# A nanobody against a Dabb family protein

The starting design was a 123-residue nanobody, modelled against a largely helical patch of a Dabb family protein from Actinomycetota.

Target sequence: MLNHVVLLSFKESTTEEVIADITTSLTALAPKIPTVRNFSVNADLGLAEGNSQMIIMAEFDDLAGYELYRDHPAHQLVIKEKIMAELSHRAAVQYSS

Starting nanobody: QVQLQESGGGLVQAGGSLRLSCTTSGFTSSIDAVSWFRQAPGEEREFVGAILLSSGLTDYADSVKGRFTISRDNAKNTFYLQMNSLKTEDTAVYYCAASSEYYYFLPQVNDYWGQGTQVTVSS

Computed backbone of the complex, before any changes:
């Protein structure tokens, strides 16, 4: 099982409405990408200053499934059309389980 | 080891054209994009454009769309930035960079960088 976790932070100009739209758009990817298992996108609770603002969690059976998700046109379109102008920072990790 | 080296910078008059080259070596299959960034004195590095290695698709910052074009020569392991209709605002050190992630437009996502080449646009 390949696990993929991403933390996103946005520019100060980015509104909560825009962040919610990004969350919705990313969540809608799961049914479009057949290799994605146990997909979730959640906003940070704001319990500490300096936290990232959004978490993305996904599981895949193997490396090939992750690569199909990473390179999927629907995923790349969400990044280009909705995330690129708003994003200030991204951190990511993949691990086996 | 992954290496990138820029060349082709110089002095050019406003309205002119210049082509930068990024010669690469040691790329692994995990490298997904080659990007161009630029940095004017006292400013942070700014995304200029990128090419996705798997698809050949290109992407550009709004400030350069329609004026700059990225292309690739696989036989020479070289990427080009063709800059047309240059403006004084385009004056900067230009860098090429490589990323293993689609978020290539963020400087911190790019794992490998060239040393830069100066472009100066005179009025």
């Amino acid at each position: 099982m390949l696990n993929h976790v991403v933390l996103l932070s946005f520019k100060e100009s980015t509104t909560e409405e825009v962040i919610a739209d990004i969350t919705t758009s990313l969540t809608a990817l799961a049914p479009k990408i057949p290799t994605v298992r146990n997909f979730s996108v959640n906003a940070d609770l704001g319990l500490a200053e300096g936290n990232s603002q959004m978490i993305i969690m996904a599981e895949f059976d193997d490396l090939a499934g992750y690569e199909l998700y990473r390179d999927h046109p629907a995923h790349q379109l969400v990044i280009k059309e909705k995330i690129m102008a708003e994003l200030s920072h991204r951190a990511a990790v993949q691990y086996s389980s | 080891q992954v290496q990138l080296q820029e060349s082709g910078g110089g002095l050019v008059q406003a309205g002119g054209s210049l082509r930068l080259s990024c010669t690469t070596s040691g790329f692994t299959s995990s490298i997904d994009a080659v990007s161009w960034f630029r940095q004017a004195p006292g400013e942070e590095r700014e995304f200029v454009g990128a090419i996705l290695l798997s698809s050949g698709l290109t992407d550009y910052a709004d400030s350069v769309k329609g004026r700059f074009t990225i292309s690739r020569d696989n036989a020479k392991n070289t990427f080009y930035l063709q800059m047309n209709s240059l403006k004084t605002e385009d004056t900067a050190v230009y860098y090429c960079a490589a990323s293993s992630e689609y978020y290539y437009f963020l400087p911190q996502v790019n794992d490998y960088w060239g040393q830069g080449t100066q472009v100066t646009v005179s009025s």

With each chain numbered sequentially, not by an antibody scheme, the nanobody's CDR3 laid Y102, Y103, Y104, F105 and L106 across a hydrophobic surface formed by target I79, M84 and L87. Around them, binder D32 and E101 made salt bridges with target R70 and R90 respectively, and binder D59 rested against target K80. All structures came from modelling, and their effects on binding were computed rather than measured.

1. The first trial, Q108→E in CDR3, left predicted binding about the same. Glutamine had only brushed the target strand from S88 to R90, while glutamate lay against H89 and hydrogen-bonded to the backbone of R90. That brought no clear advantage, so the starting design remained the incumbent, the best so far.

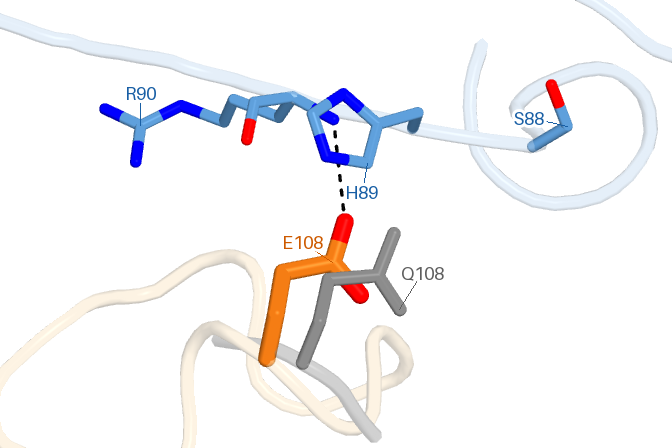
Q108→E beside target S88, H89 and R90, with the old side chain gray, the new one orange and target residues blue. The close-ups each come from a single predicted structure, whose polar contacts are dashed; some don't hold up in repeat predictions, and the text doesn't count them.

2. Y102→H, also in CDR3, was predicted to bind about as well as the incumbent, which stayed. Tyrosine had leaned on target Q76 and I79; histidine hydrogen-bonded to D71, Q76 and the backbone of R70. The polar gains may have offset the lost hydrophobic contact.

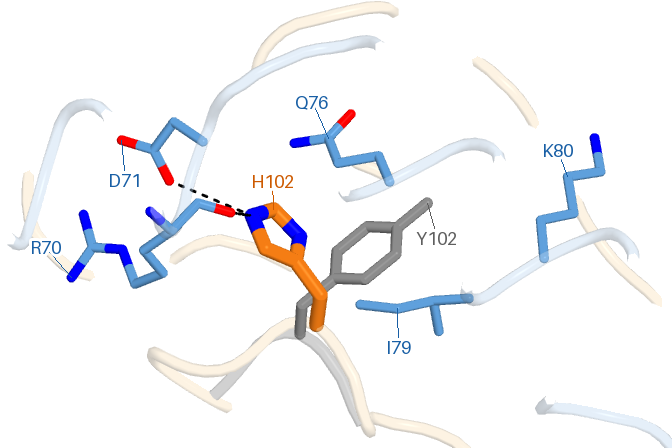
Y102→H among target R70, D71, Q76 and I79.

3. With Q108→Y, the nanobody was predicted to bind worse. Glutamine had skimmed the target strand, but the variant could not be placed reliably, so poor accommodation of the ring was only a possible explanation.

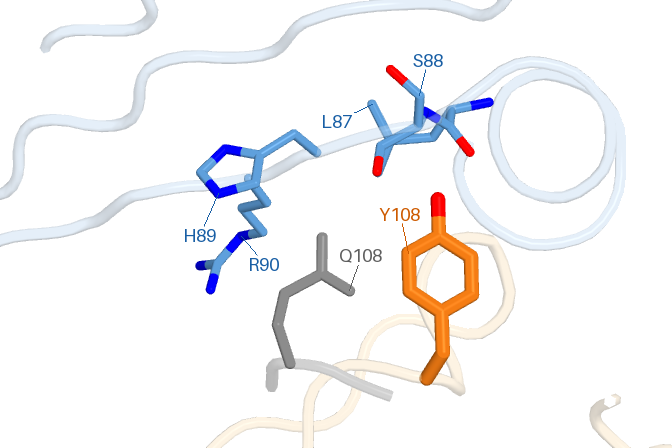
Q108→Y laid onto the earlier pose, near target L87, S88, H89 and R90.

4. L52→V in CDR2 came with E101→D and Q108→E in CDR3, and the modelled interface improved. Position 52 still grazed target Q76, the shorter D101 kept the salt bridge to target R90, and E108 hydrogen-bonded to that arginine's backbone. Binder Y102, Y103 and L106 gained packing against target D71, I83 and R90 respectively, suggesting a better-seated loop. No substitution could be credited alone, and all three were carried forward.

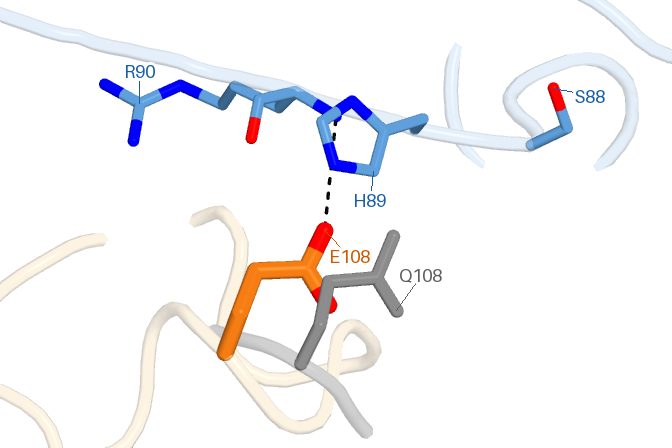
Q108→E beside target S88, H89 and R90.

5. Pairing D32→H in CDR1 with F105→Y in CDR3 gave a design predicted to bind far worse. D32 had bridged to target R70, and F105 had nestled among target I79, M84 and L87. Removing the charge or pushing a hydroxyl into that nonpolar patch could have hurt, but there was no dependable pose to examine.

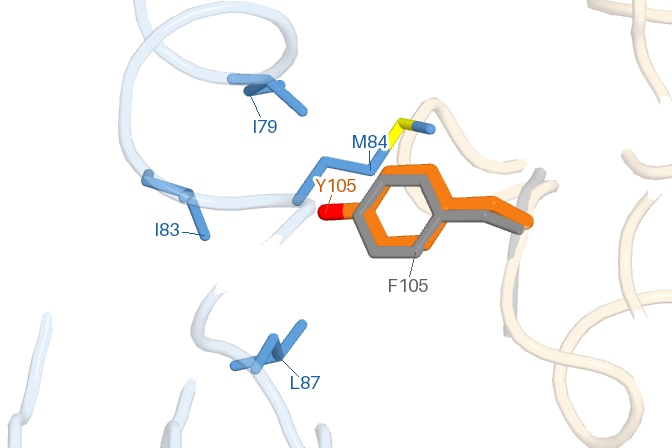
F105→Y among target I79, I83, M84 and L87.

6. Y104→W in CDR3 was predicted to bind more weakly. Either ring rested on target M84, but binder D32 lost its bridge to target R70, and binder Y102 traded its D71 contact and Q76 hydrogen bond for packing against I79. The larger ring seemed to unsettle contacts elsewhere.

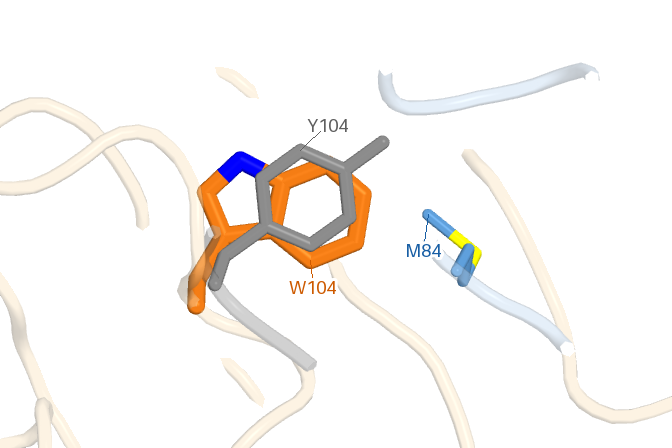
Y104→W against target M84.

7. Under D59→L in CDR2 and Y103→Q in CDR3, the modelled interface deteriorated sharply. In the incumbent, D59 touched target M84 and formed a salt bridge with K80, while Y103 spanned target I79, I83, L87 and R90. The variant's placement was uncertain, but giving up both a charge pair and a broad aromatic surface was plausibly costly.

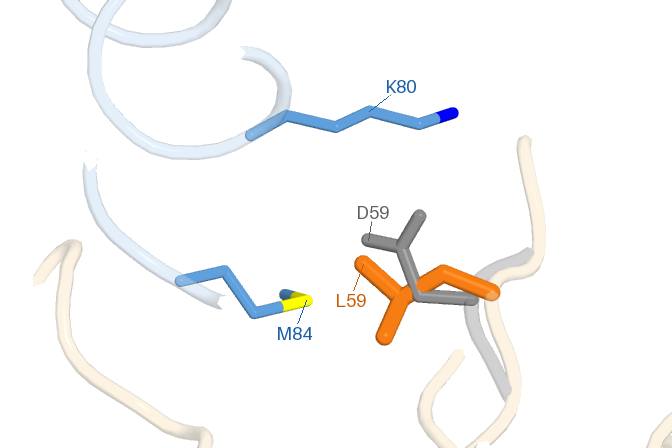
D59→L laid onto the earlier pose, near target K80 and M84.

8. D59→W on its own was predicted to bind worse. Tryptophan offered more surface but no negative charge for target K80. That suggested the salt bridge mattered more than bulk, although the model settled on no trustworthy arrangement.

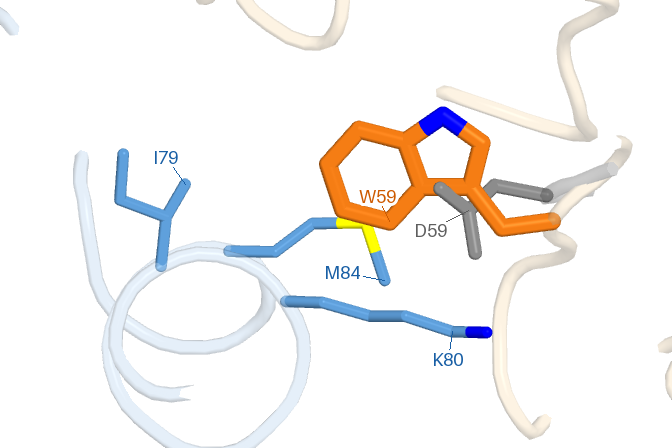
D59→W near target I79, K80 and M84.

9. With L57→S in CDR2 and S100→R in CDR3, the nanobody was predicted to bind far more tightly. Leucine had made no lasting contact, whereas the small, polar serine hydrogen-bonded to target K80. Position 100 lost a backbone hydrogen bond to target R70 and merely brushed it, but neighbouring D101 now packed against R70. The trial could not apportion the gain, and both substitutions entered the incumbent.

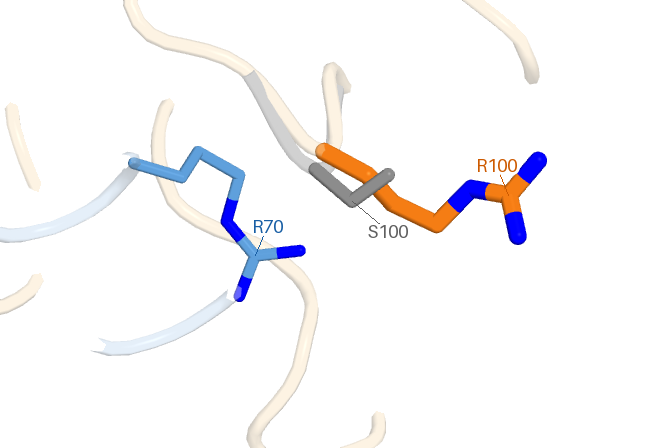
S100→R near target R70.

10. T58→R in CDR2, together with R100→Q and F105→L, was predicted to bind far worse. T58 and R100 had only grazed target K80 and R70, while F105 had been bedded in the hydrophobic patch. The missing ring was therefore a natural suspect, though the variant had no reliable pose.

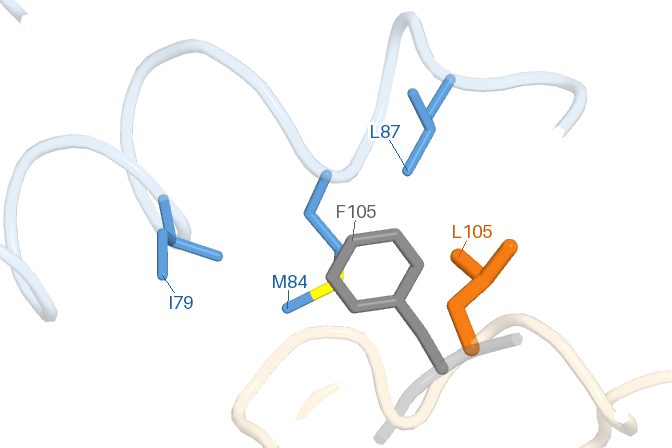
F105→L among target I79, M84 and L87.

11. The next trial combined S30→D in CDR1 with R100→Q, and the modelled interface deteriorated. Position 30 made no consistent contact before or after, and glutamine skimmed target R70 as arginine had. Binder D101, however, stopped packing against R70, hinting that R100 helped by positioning its neighbour.

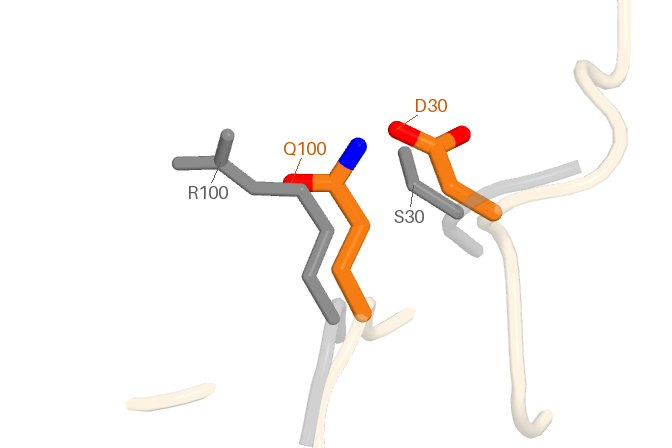
R100→Q and S30→D, with no target residue close enough to be drawn.

12. A variant carrying D32→E, Y104→L and F105→D was predicted to bind far more weakly. It kept an acid where D32 had met target R70, but removed both rings covering target M84. Its pose was unresolved; the cost of burying a charged aspartate among target I79, M84 and L87 was one likely problem.

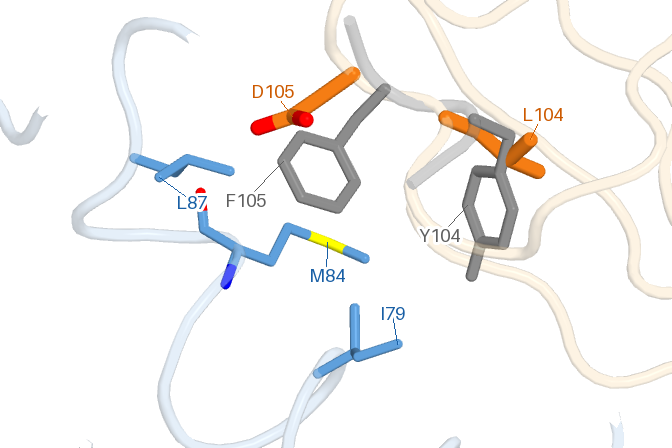
F105→D and Y104→L laid onto the earlier pose, near target I79, M84 and L87.

13. With R100→T, Y103→W and N110→Q, all in CDR3, the modelled interface deteriorated greatly. Tryptophan kept the tyrosine's partners and also reached target L8, while positions 100 and 110 made little or no contact either way. Yet binder D101 and Y102 lost their packing against target R70, and Y102 also left D71. Those losses may have outweighed the extra reach.

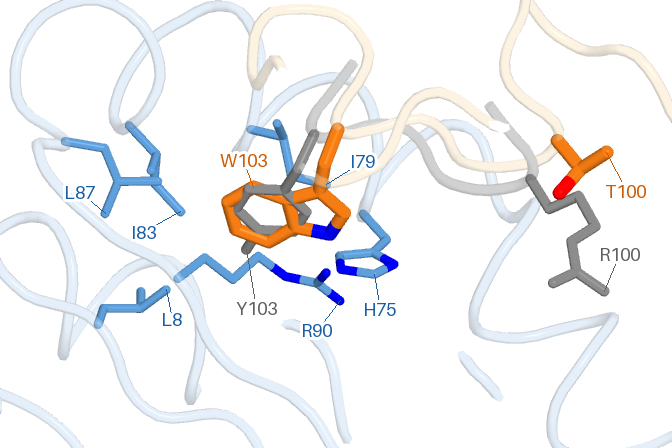
Y103→W and R100→T, with target L8, I79, I83, L87 and R90.

14. D59→G with R100→Y was predicted to bind far worse. Glycine, lacking a side chain, gave up the salt bridge to target K80 and the contact with M84. Tyrosine hardly met target R70, and binder D101 again lost its packing there. Either substitution could have contributed.

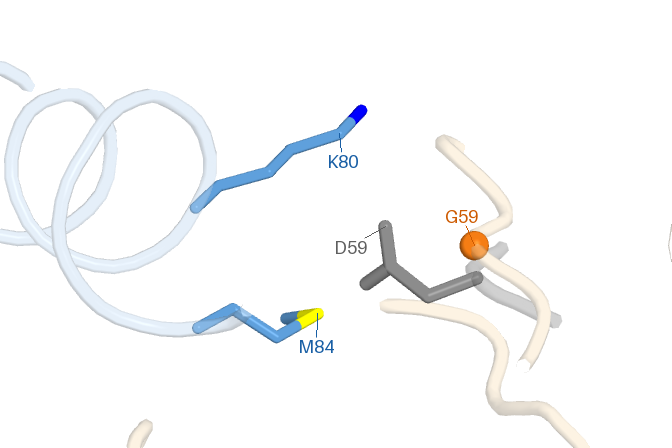
D59→G beside target K80 and M84.

15. The charge reversal D32→K was predicted to bind better. Aspartate had paired with target R70 while sitting near the like-charged D71; lysine paired with D71 while sitting near R70. Binder Y102 also lost its hydrogen bond to target Q76. Perhaps the longer lysine made the better-placed salt bridge, though the contacts alone did not explain the gain. K32 joined the incumbent.

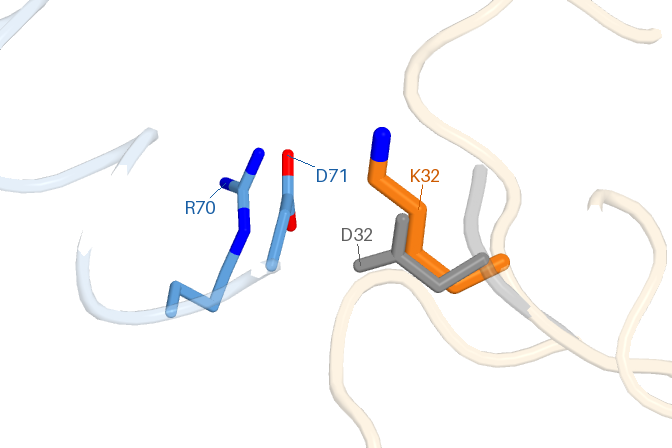
D32→K beside target R70 and D71.

16. After S57→M and Y102→I, the design was predicted to bind far more weakly. Methionine touched target K80 without serine's hydrogen bond. Isoleucine kept target R70 and Q76 but exchanged D71 for H75 and I79. Binder D101, L106 and E108 each lost an interaction too, suggesting a disturbance along CDR3.

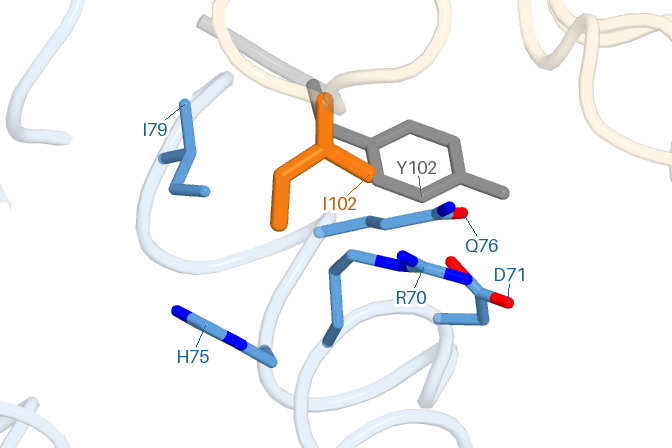
Y102→I among target R70, D71, H75, Q76 and I79.

17. D59→Y and F105→L were tried together, and the modelled interface deteriorated severely. The pair removed the charge facing target K80 and the ring facing I79, M84 and L87. Either loss could have mattered, and no convincing pose emerged.

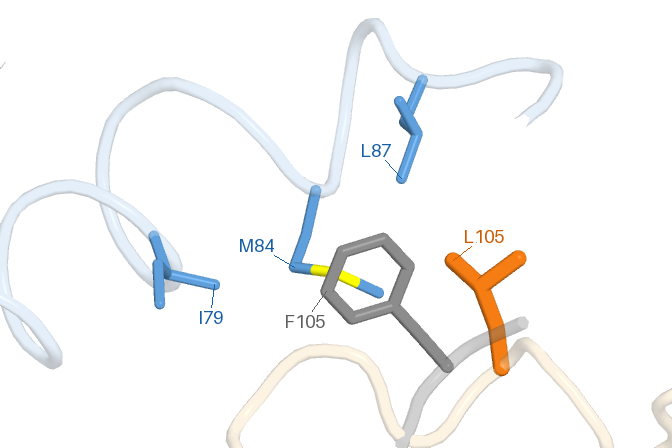
F105→L near target I79, M84 and L87.

18. F105→L alone was predicted to bind far worse, so this substitution was enough for a large loss. Leucine was still hydrophobic, but probably could not span target I79, M84 and L87 as the broad, flat phenyl ring had. The geometry remained an inference, since the variant could not be placed with confidence.

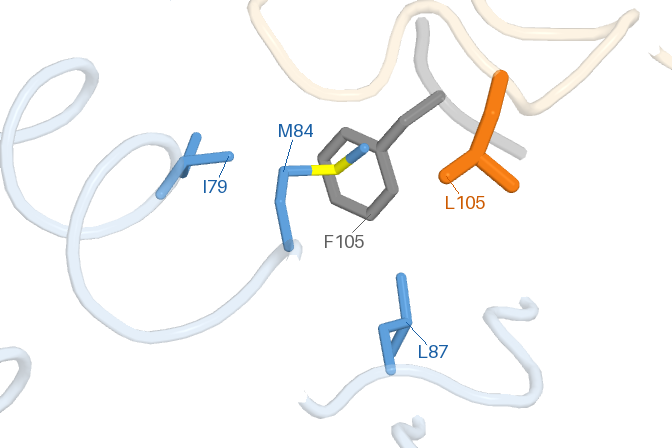
F105→L facing target I79, M84 and L87.

19. With K32→H and R100→E, the nanobody was predicted to bind far more weakly. Neither new residue held a steady contact, and the salt bridge to target D71 disappeared. Binder D101 lost both target R70 and R90, and binder L106 left target H89. New hydrogen bonds from binder Y102 to target D71 and Q76 apparently could not compensate.

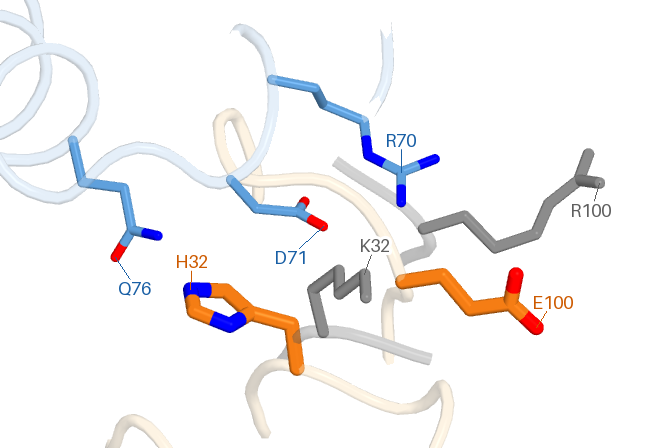
K32→H and R100→E near target R70, D71 and Q76.

The best design overall came from trial 15 and carried D32→K, L52→V, L57→S, S100→R, E101→D and Q108→E. It was predicted to bind far better than the start, with a confidently modelled interface.

Final nanobody: QVQLQESGGGLVQAGGSLRLSCTTSGFTSSIKAVSWFRQAPGEEREFVGAIVLSSGSTDYADSVKGRFTISRDNAKNTFYLQMNSLKTEDTAVYYCAASRDYYYFLPEVNDYWGQGTQVTVSS

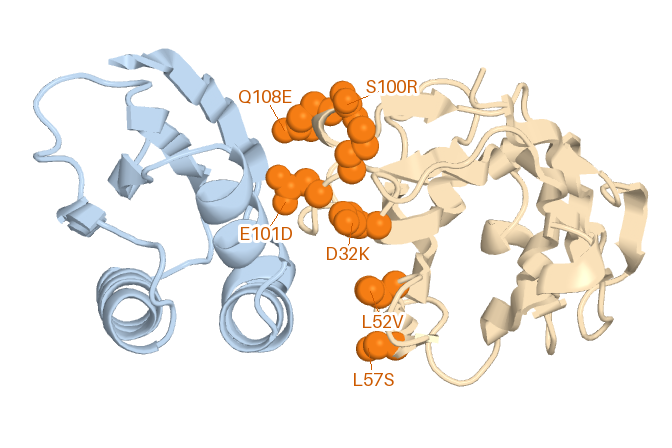
The final complex, with the target pale blue, the binder pale orange and side chains that differ from the start as orange spheres.

What did this target want from a binder? The predictions favored a hydrophobic CDR3 core, with Y103, Y104, F105 and L106 covering target I79, M84 and L87. The clearest evidence there was for phenylalanine over leucine at 105 and tyrosine over tryptophan at 104. Position 102 accepted either tyrosine or histidine in the starting design.

Around that core, they favored matched polar partners: lysine at 32 for target D71, serine at 57 and aspartate at 59 for target K80, and acids at 101 and 108 for the side chain and backbone of target R90. Arginine at 100 may have helped indirectly, though it, S57, D101 and E108 brought gains only in combinations. The predictions argued against shrinking the ring at 105, removing the charge at 59, or placing a bulky aromatic at 108.